# Substitutions in a minibinder against ClpC

The binder covers a mostly helical surface of ClpC, the ATP-binding subunit of the ATP-dependent Clp protease from Streptosporangiaceae. This surface joins the start of the target chain to a later loop and the helix that follows it. All structures here are predicted, and every outcome is computed from their interfaces, not measured.

Target sequence: MFEKFTDRARQVVILSQNEARTLGHGSIDTEHILLGLLREGGGLAAQVLTSLGLSLEDVRLRVKEIVGHGQSAPPEFLPYTAAAGAVLQSSNQESAQRGHDRIGTEHILLALLRDRGSVAAQILVACGLDNDRVARATEELVRQYYPAG

Starting binder, 92 residues: DDDEIEELFEAFLDAAKKYGFKDLYKELQFVKSSGSSDKKLKKLFEVLKKVFEELKKEYKEAKEKGDEDADELLFILLMIQAFIEYYEEQLQ

Folding the sequences together gives this model.
Amino acid sequence: MFEKFTDRARQVVILSQNEARTLGHGSIDTEHILLGLLREGGGLAAQVLTSLGLSLEDVRLRVKEIVGHGQSAPPEFLPYTAAAGAVLQSSNQESAQRGHDRIGTEHILLALLRDRGSVAAQILVACGLDNDRVARATEELVRQYYPAG
Amino acid sequence: DDDEIEELFEAFLDAAKKYGFKDLYKELQFVKSSGSSDKKLKKLFEVLKKVFEELKKEYKEAKEKGDEDADELLFILLMIQAFIEYYEEQLQ
């Protein structure tokens, strides 16, 4: 499983914790994964999100408005919320169900978008989007990137 | 979920092998070969906590040296932590 993650997808995982720690939050949640996708910047997920008008700076502002800034000195290794842990687990399912052999940033994004009740979903709404619109754009780009059979 | 458990075993075996944790590698192989799924999960969880602590030592050393392996070690540590948190919640 870990070997299936592309280099960019691995960076998203690393950057998600970094964003949570920088905000002083005590856990890694869906909004930190969204920040990690944008901060990574080079994968298919970042391409979709920026094409829809999201910027890293705007999403950071929305995270602070909705979740707040936490305490300084969080633990070195933060726990995942159940919602964020499910995103990582579902990323493998998103790749496997499409017959893909790697887990890319696009699969993390598709997994993230499954939860319409998450804080990440709330942030997308605050930015004038919704999970379904982002998912459609992601699936379109995935179809272009991964040719049929 | 048995297929996901087997994929996780293989991923942790590969990590233990790569970083030279011979005793933990053997312990993981033993757990993989043992009995029922519930006993496998509990033993896997115990061994993963040991692997996590050893990998933290490797990560601190790699980070201090500016070693490029530091990012890979951090990714593995975060994945192990996500797995531990997920299974602790499922076992309640």

The binder faces the target with helices 1, 3 and 4. Each mutant is made from, and compared with, the working design, meaning the best so far.

## 1. F75G, L78F and Y86L

Together these helix 4 substitutions cause a large predicted loss. In the starting binder, Phe75 rests against target Phe2, Phe5, Arg10, Val13 and Ile14, Leu78 against target Val13, Ile14 and Gln17, and Tyr86 against target Gln89. The mutant cannot be placed reliably. Removing the Phe75 ring plausibly leaves a cavity, but the three effects cannot be separated.

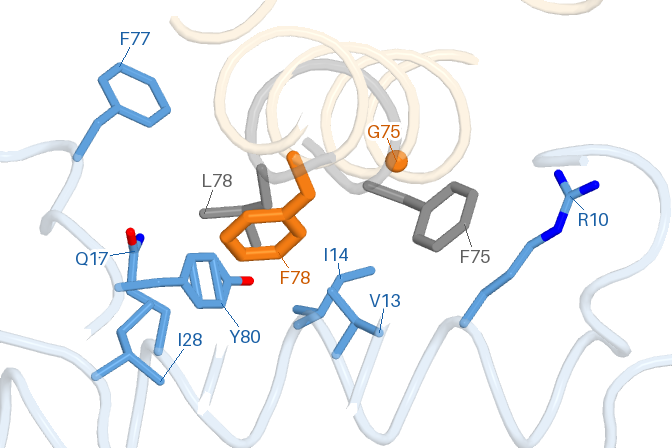
L78F and F75G are overlaid on the earlier pose near target Arg10, Val13, Ile14 and Gln17, with old side chains gray, new ones orange and target residues blue. In every panel, a dashed line is a polar contact in that particular model; some don't hold up in repeat predictions, and the text doesn't count them.

## 2. K60Y, D71F and L77T

This mutant brings a large predicted loss. Beforehand, binder Lys60 grazes target Glu76, Asp71 meets target Ile14, and Leu77 lies against target Phe77. Afterwards there is no dependable pose. Threonine is less hydrophobic and less suited to helices than leucine, which may contribute, though no substitution is tested alone.

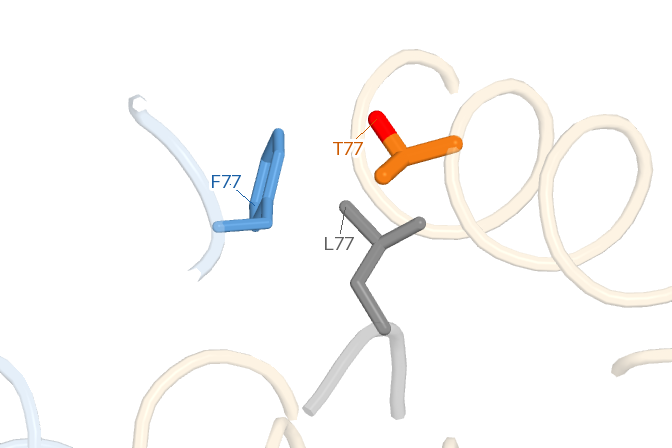
L77T is overlaid on the earlier pose beside target Phe77.

## 3. A15L

A15L gives a predicted gain and enters the working design. Ala15, in binder helix 1, has no consistent target contact, whereas leucine just reaches target Phe2, probably extending the nonpolar cover around that ring. Binder Tyr87 also gains a hydrogen bond to target Gln89.

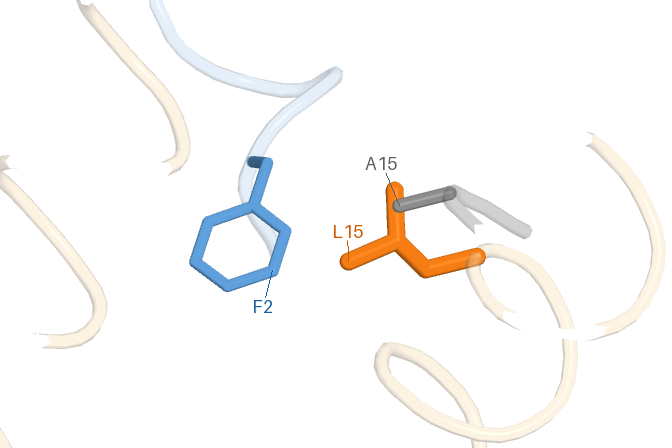
A15L is shown beside target Phe2.

## 4. L15R

Arginine at the same position produces a predicted loss. It trades the light touch on target Phe2 for a salt bridge with target Glu3, while binder Met79 loses target Leu88. An exposed ion pair competes with water and may not repay the lost nonpolar contact. Leu15 stays.

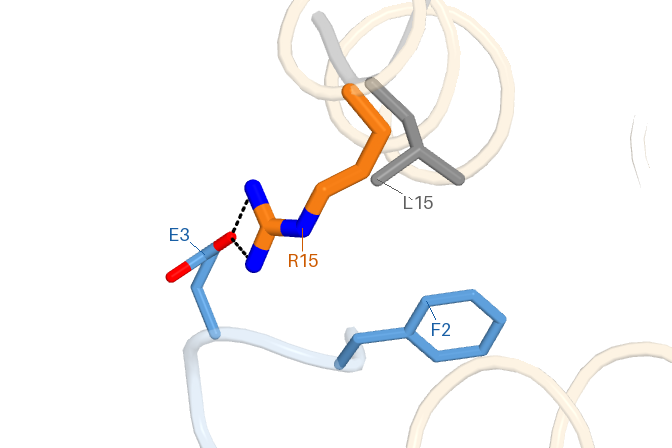
L15R is shown with target Phe2 and Glu3.

## 5. F83L

With F83L, the prediction is essentially unchanged. In binder helix 4, Phe83 brushes target Gln89, while leucine settles against target Met1. Binder Lys60 gains a salt bridge to target Glu76, and Tyr87 loses packing with target Gln89. These exchanges seem to balance, and Phe83 is retained.

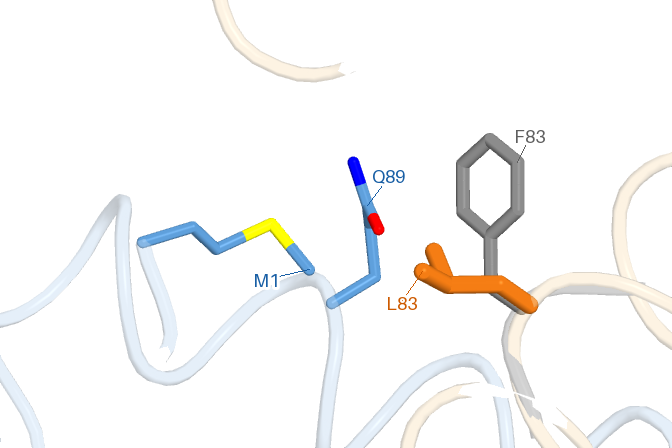
F83L is shown with target Met1 and Gln89.

## 6. I76E

I76E makes no appreciable predicted difference and is not kept. Neither side chain at this helix 4 position contacts the target consistently, which may explain why the charge is tolerated. Elsewhere, binder Glu7 gains a hydrogen bond to target Asn92, and Ala11 loses target Phe2.

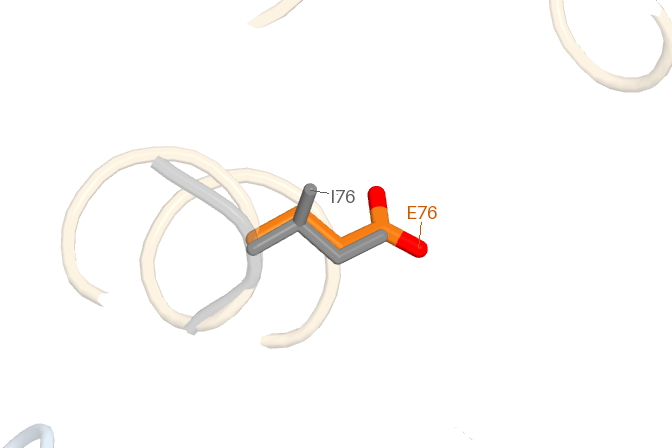
I76E is shown with no target residue near enough to draw.

## 7. L15F, A82R and E89L

A large predicted loss follows these substitutions. Binder Phe15 loses leucine's touch on target Phe2, and Leu89 loses glutamate's contact with target Ala82. Binder Arg82 keeps alanine's contact with target Tyr80 and adds a hydrogen bond to the backbone of target Gly85. Meanwhile, binder Met79 parts from target Phe5 and Leu88, and Tyr86 from target Ala86. The long arginine may prop helix 4 away, but its role is not isolated.

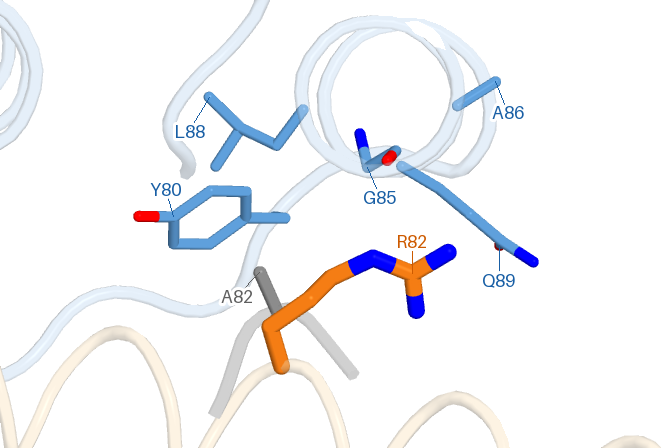
A82R is shown near target Tyr80, Gly85, Ala86, Leu88 and Gln89.

## 8. L78T

L78T results in a predicted loss. Binder Leu78 spans target Val13, Ile14 and Gln17; threonine keeps only Val13 of these and picks up target Tyr80. Binder Lys56 and Tyr59 also lose target Phe77. A short, polar side chain probably fills this largely hydrophobic site poorly, despite a new hydrogen bond from binder Gln81 to the backbone of target Tyr80.

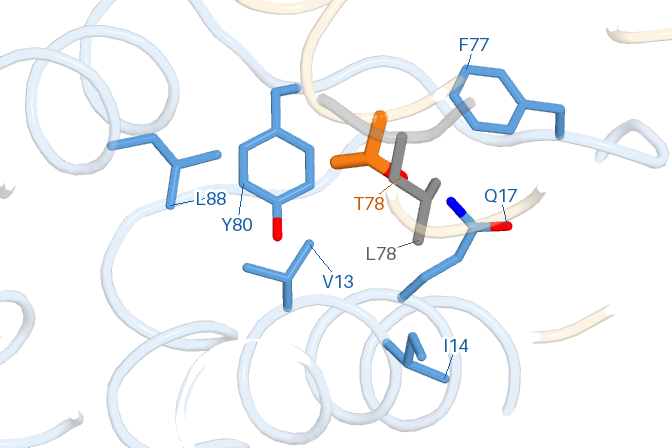
L78T is shown among target Val13, Ile14, Gln17, Phe77 and Tyr80.

## 9. L77F

The L77F mutant shows a predicted loss. Either side chain lies against target Phe77, but with the larger ring, binder Leu74 loses that residue and Glu85 loses target Pro79. Binder Leu78, Gln81 and Glu85 gain contact with target Tyr80. The extra bulk may disturb how the target loop sits along helix 4.

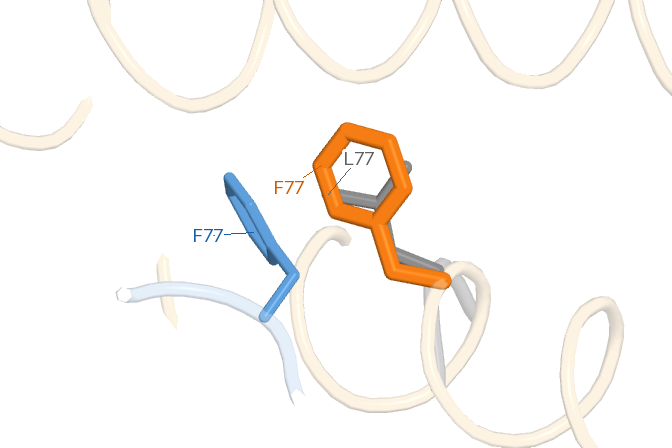
L77F on the binder is shown beside target Phe77.

## 10. D71F, E72M and Q81N

These substitutions yield a predicted gain, and all join the working design. Binder Asp71 only skims target Gln11 and Ile14, whereas phenylalanine lies against both and target Arg10. Binder Glu72 grazes that arginine, while methionine nestles against it and target Phe2. Binder Asn81 preserves glutamine's hydrogen bond to the backbone of target Leu78 and adds contact with target Tyr80.

Broader nonpolar coverage is a plausible cause, since even arginine offers a hydrocarbon stem, but the credit belongs to the set. D71F also appears in mutant 2, showing how little a combination reveals about one member.

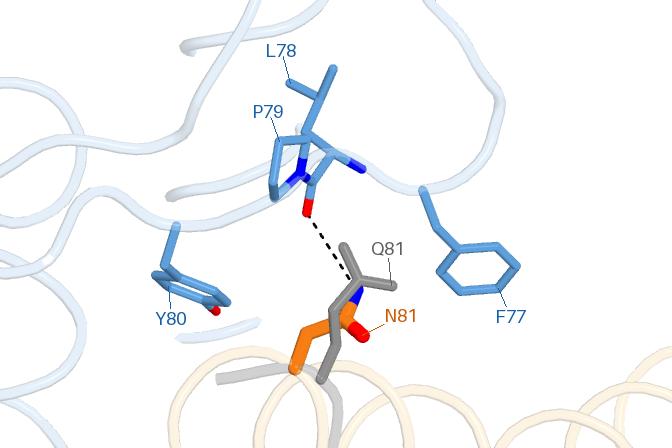
Q81N is shown beside target Phe77, Leu78, Pro79 and Tyr80.

## 11. F75Y

Adding a hydroxyl through F75Y leads to a large predicted loss. Binder Phe75 contacts target Phe2, Phe5, Arg10 and Val13, but tyrosine retains only Phe2. The binder shifts, and its Glu7 loses target Met1, Lys4 and Asn92. The pocket probably lacks room or a hydrogen-bonding partner for the hydroxyl.

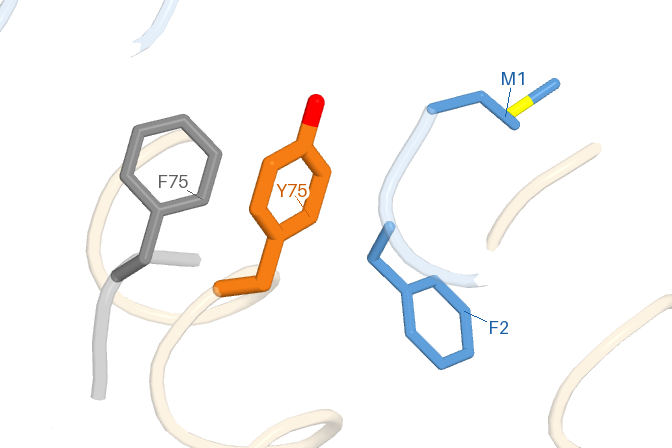
F75Y is shown near target Met1 and Phe2, with the old binder overlaid on the new pose.

## 12. F9V, M72D and L78A

The outcome here is a predicted loss. Binder position 9 has no regular target contact before or after. Binder Asp72 replaces methionine's packing against target Phe2 and Arg10 with a salt bridge to Arg10. Binder Ala78 only brushes target Val13 and Tyr80, where leucine reaches target Val13, Ile14, Gln17 and Phe77. Reduced nonpolar contact is a likely cause, although the individual shares are unknown.

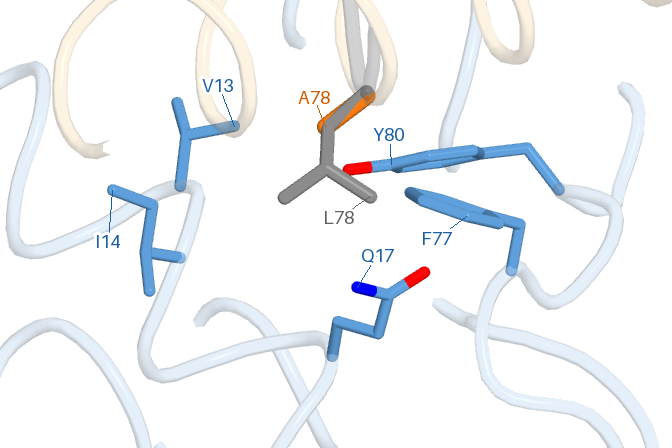
L78A is shown among target Val13, Ile14, Gln17, Phe77 and Tyr80.

## 13. L78E

L78E incurs a large predicted loss. Binder Glu78 abandons leucine's contacts with target Val13, Ile14 and Gln17 and lies along target Phe77, Pro79 and Tyr80, hydrogen bonding to the Tyr80 backbone. The whole binder moves, again breaking its Glu7 contacts. Burying a carboxylate in the leucine site is probably too costly.

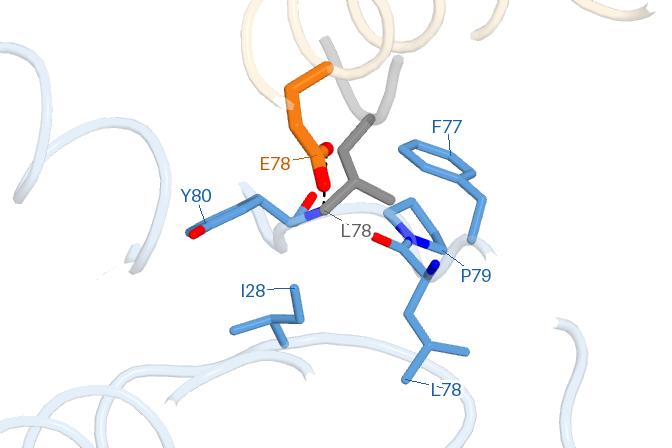
L78E is shown near target Phe77, Pro79 and Tyr80, with the old binder overlaid on the new pose.

## 14. E4Q

The predicted effect of E4Q is neutral. Glu4, in binder helix 1, hydrogen bonds to target Gln93, while glutamine merely grazes target Gln89 and Gln93. This peripheral bond appears to contribute little, and Glu4 remains.

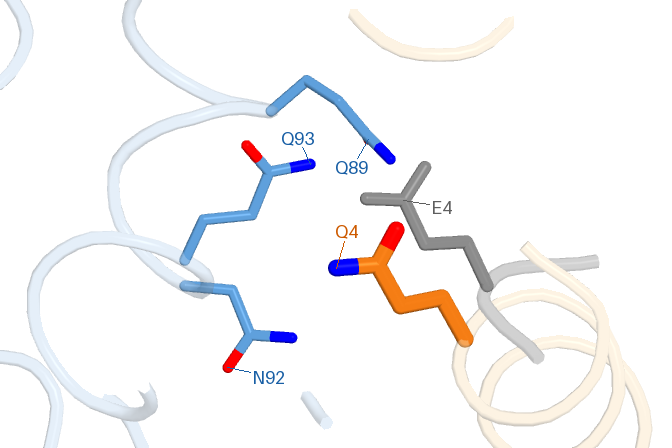
E4Q is shown with target Gln89, Asn92 and Gln93.

## 15. Y59F

Y59F leaves the prediction about level and is not adopted. Either ring in binder helix 3 rests on target Phe77, although binder Leu78 loses that contact in the mutant. The hydroxyl seems dispensable here.

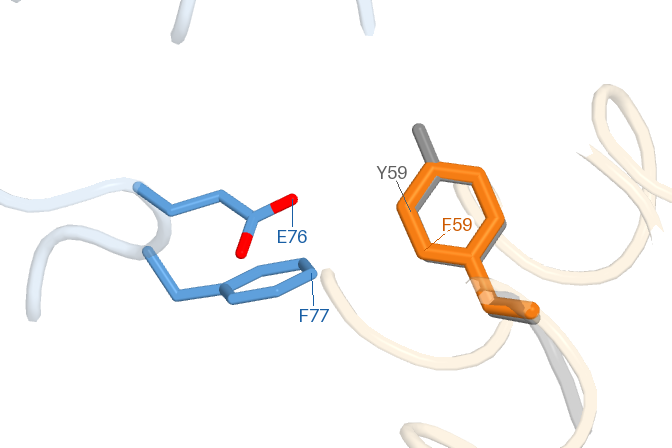
Y59F is shown beside target Glu76 and Phe77.

## 16. E85A

E85A delivers a predicted gain and is kept. Glu85, in binder helix 4, contacts target Tyr80 and Thr81; alanine keeps only Tyr80, and binder Tyr87 loses its hydrogen bond to target Gln89. The contacts do not explain the gain. Alanine's preference for helices, or removal of a partly buried charge, may contribute.

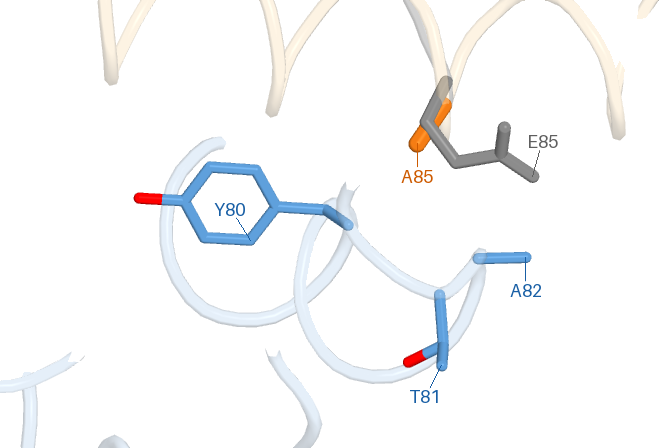
E85A is shown with target Tyr80, Thr81 and Ala82.

## What the predictions favor

The best design is mutant 16, carrying A15L, D71F, E72M, Q81N and E85A. It shows a large predicted gain over the start, and its interface is modelled with confidence.

Final binder: DDDEIEELFEAFLDLAKKYGFKDLYKELQFVKSSGSSDKKLKKLFEVLKKVFEELKKEYKEAKEKGDEDAFMLLFILLMINAFIAYYEEQLQ

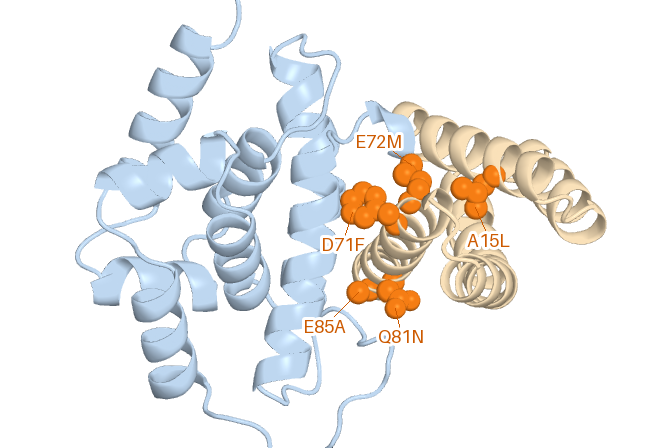
The final complex shows the target in pale blue and the binder in pale orange, with side chains that differ from the start as orange spheres.

The predictions favor a closely fitted hydrophobic face on binder helix 4. Binder Phe75 and Met79 cover target Phe2, Phe5 and Val13, while binder Leu78 spans target Val13, Ile14 and Gln17. Leucine at binder position 15 suits the edge of target Phe2. Binder Phe71 and Met72, favored as a set with Asn81, extend the cover across target Arg10.

On the target loop, Phe77 is surrounded by binder Phe52, Lys56, Tyr59, Leu74, Leu77 and Leu78. Binder Asn81 hydrogen bonds to the loop backbone, and the small binder Ala82 and Ala85 sit against target Tyr80. At the rim, binder Glu7 pairs with target Lys4 and Asn92, while binder positions 4, 59, 76 and 83 tolerate the substitutions tried.

The predictions argue against a hydroxyl at binder position 75, a short polar or charged residue at 78, and an aromatic ring at 77. They also disfavor giving up nonpolar contact for a salt bridge, as at binder position 15.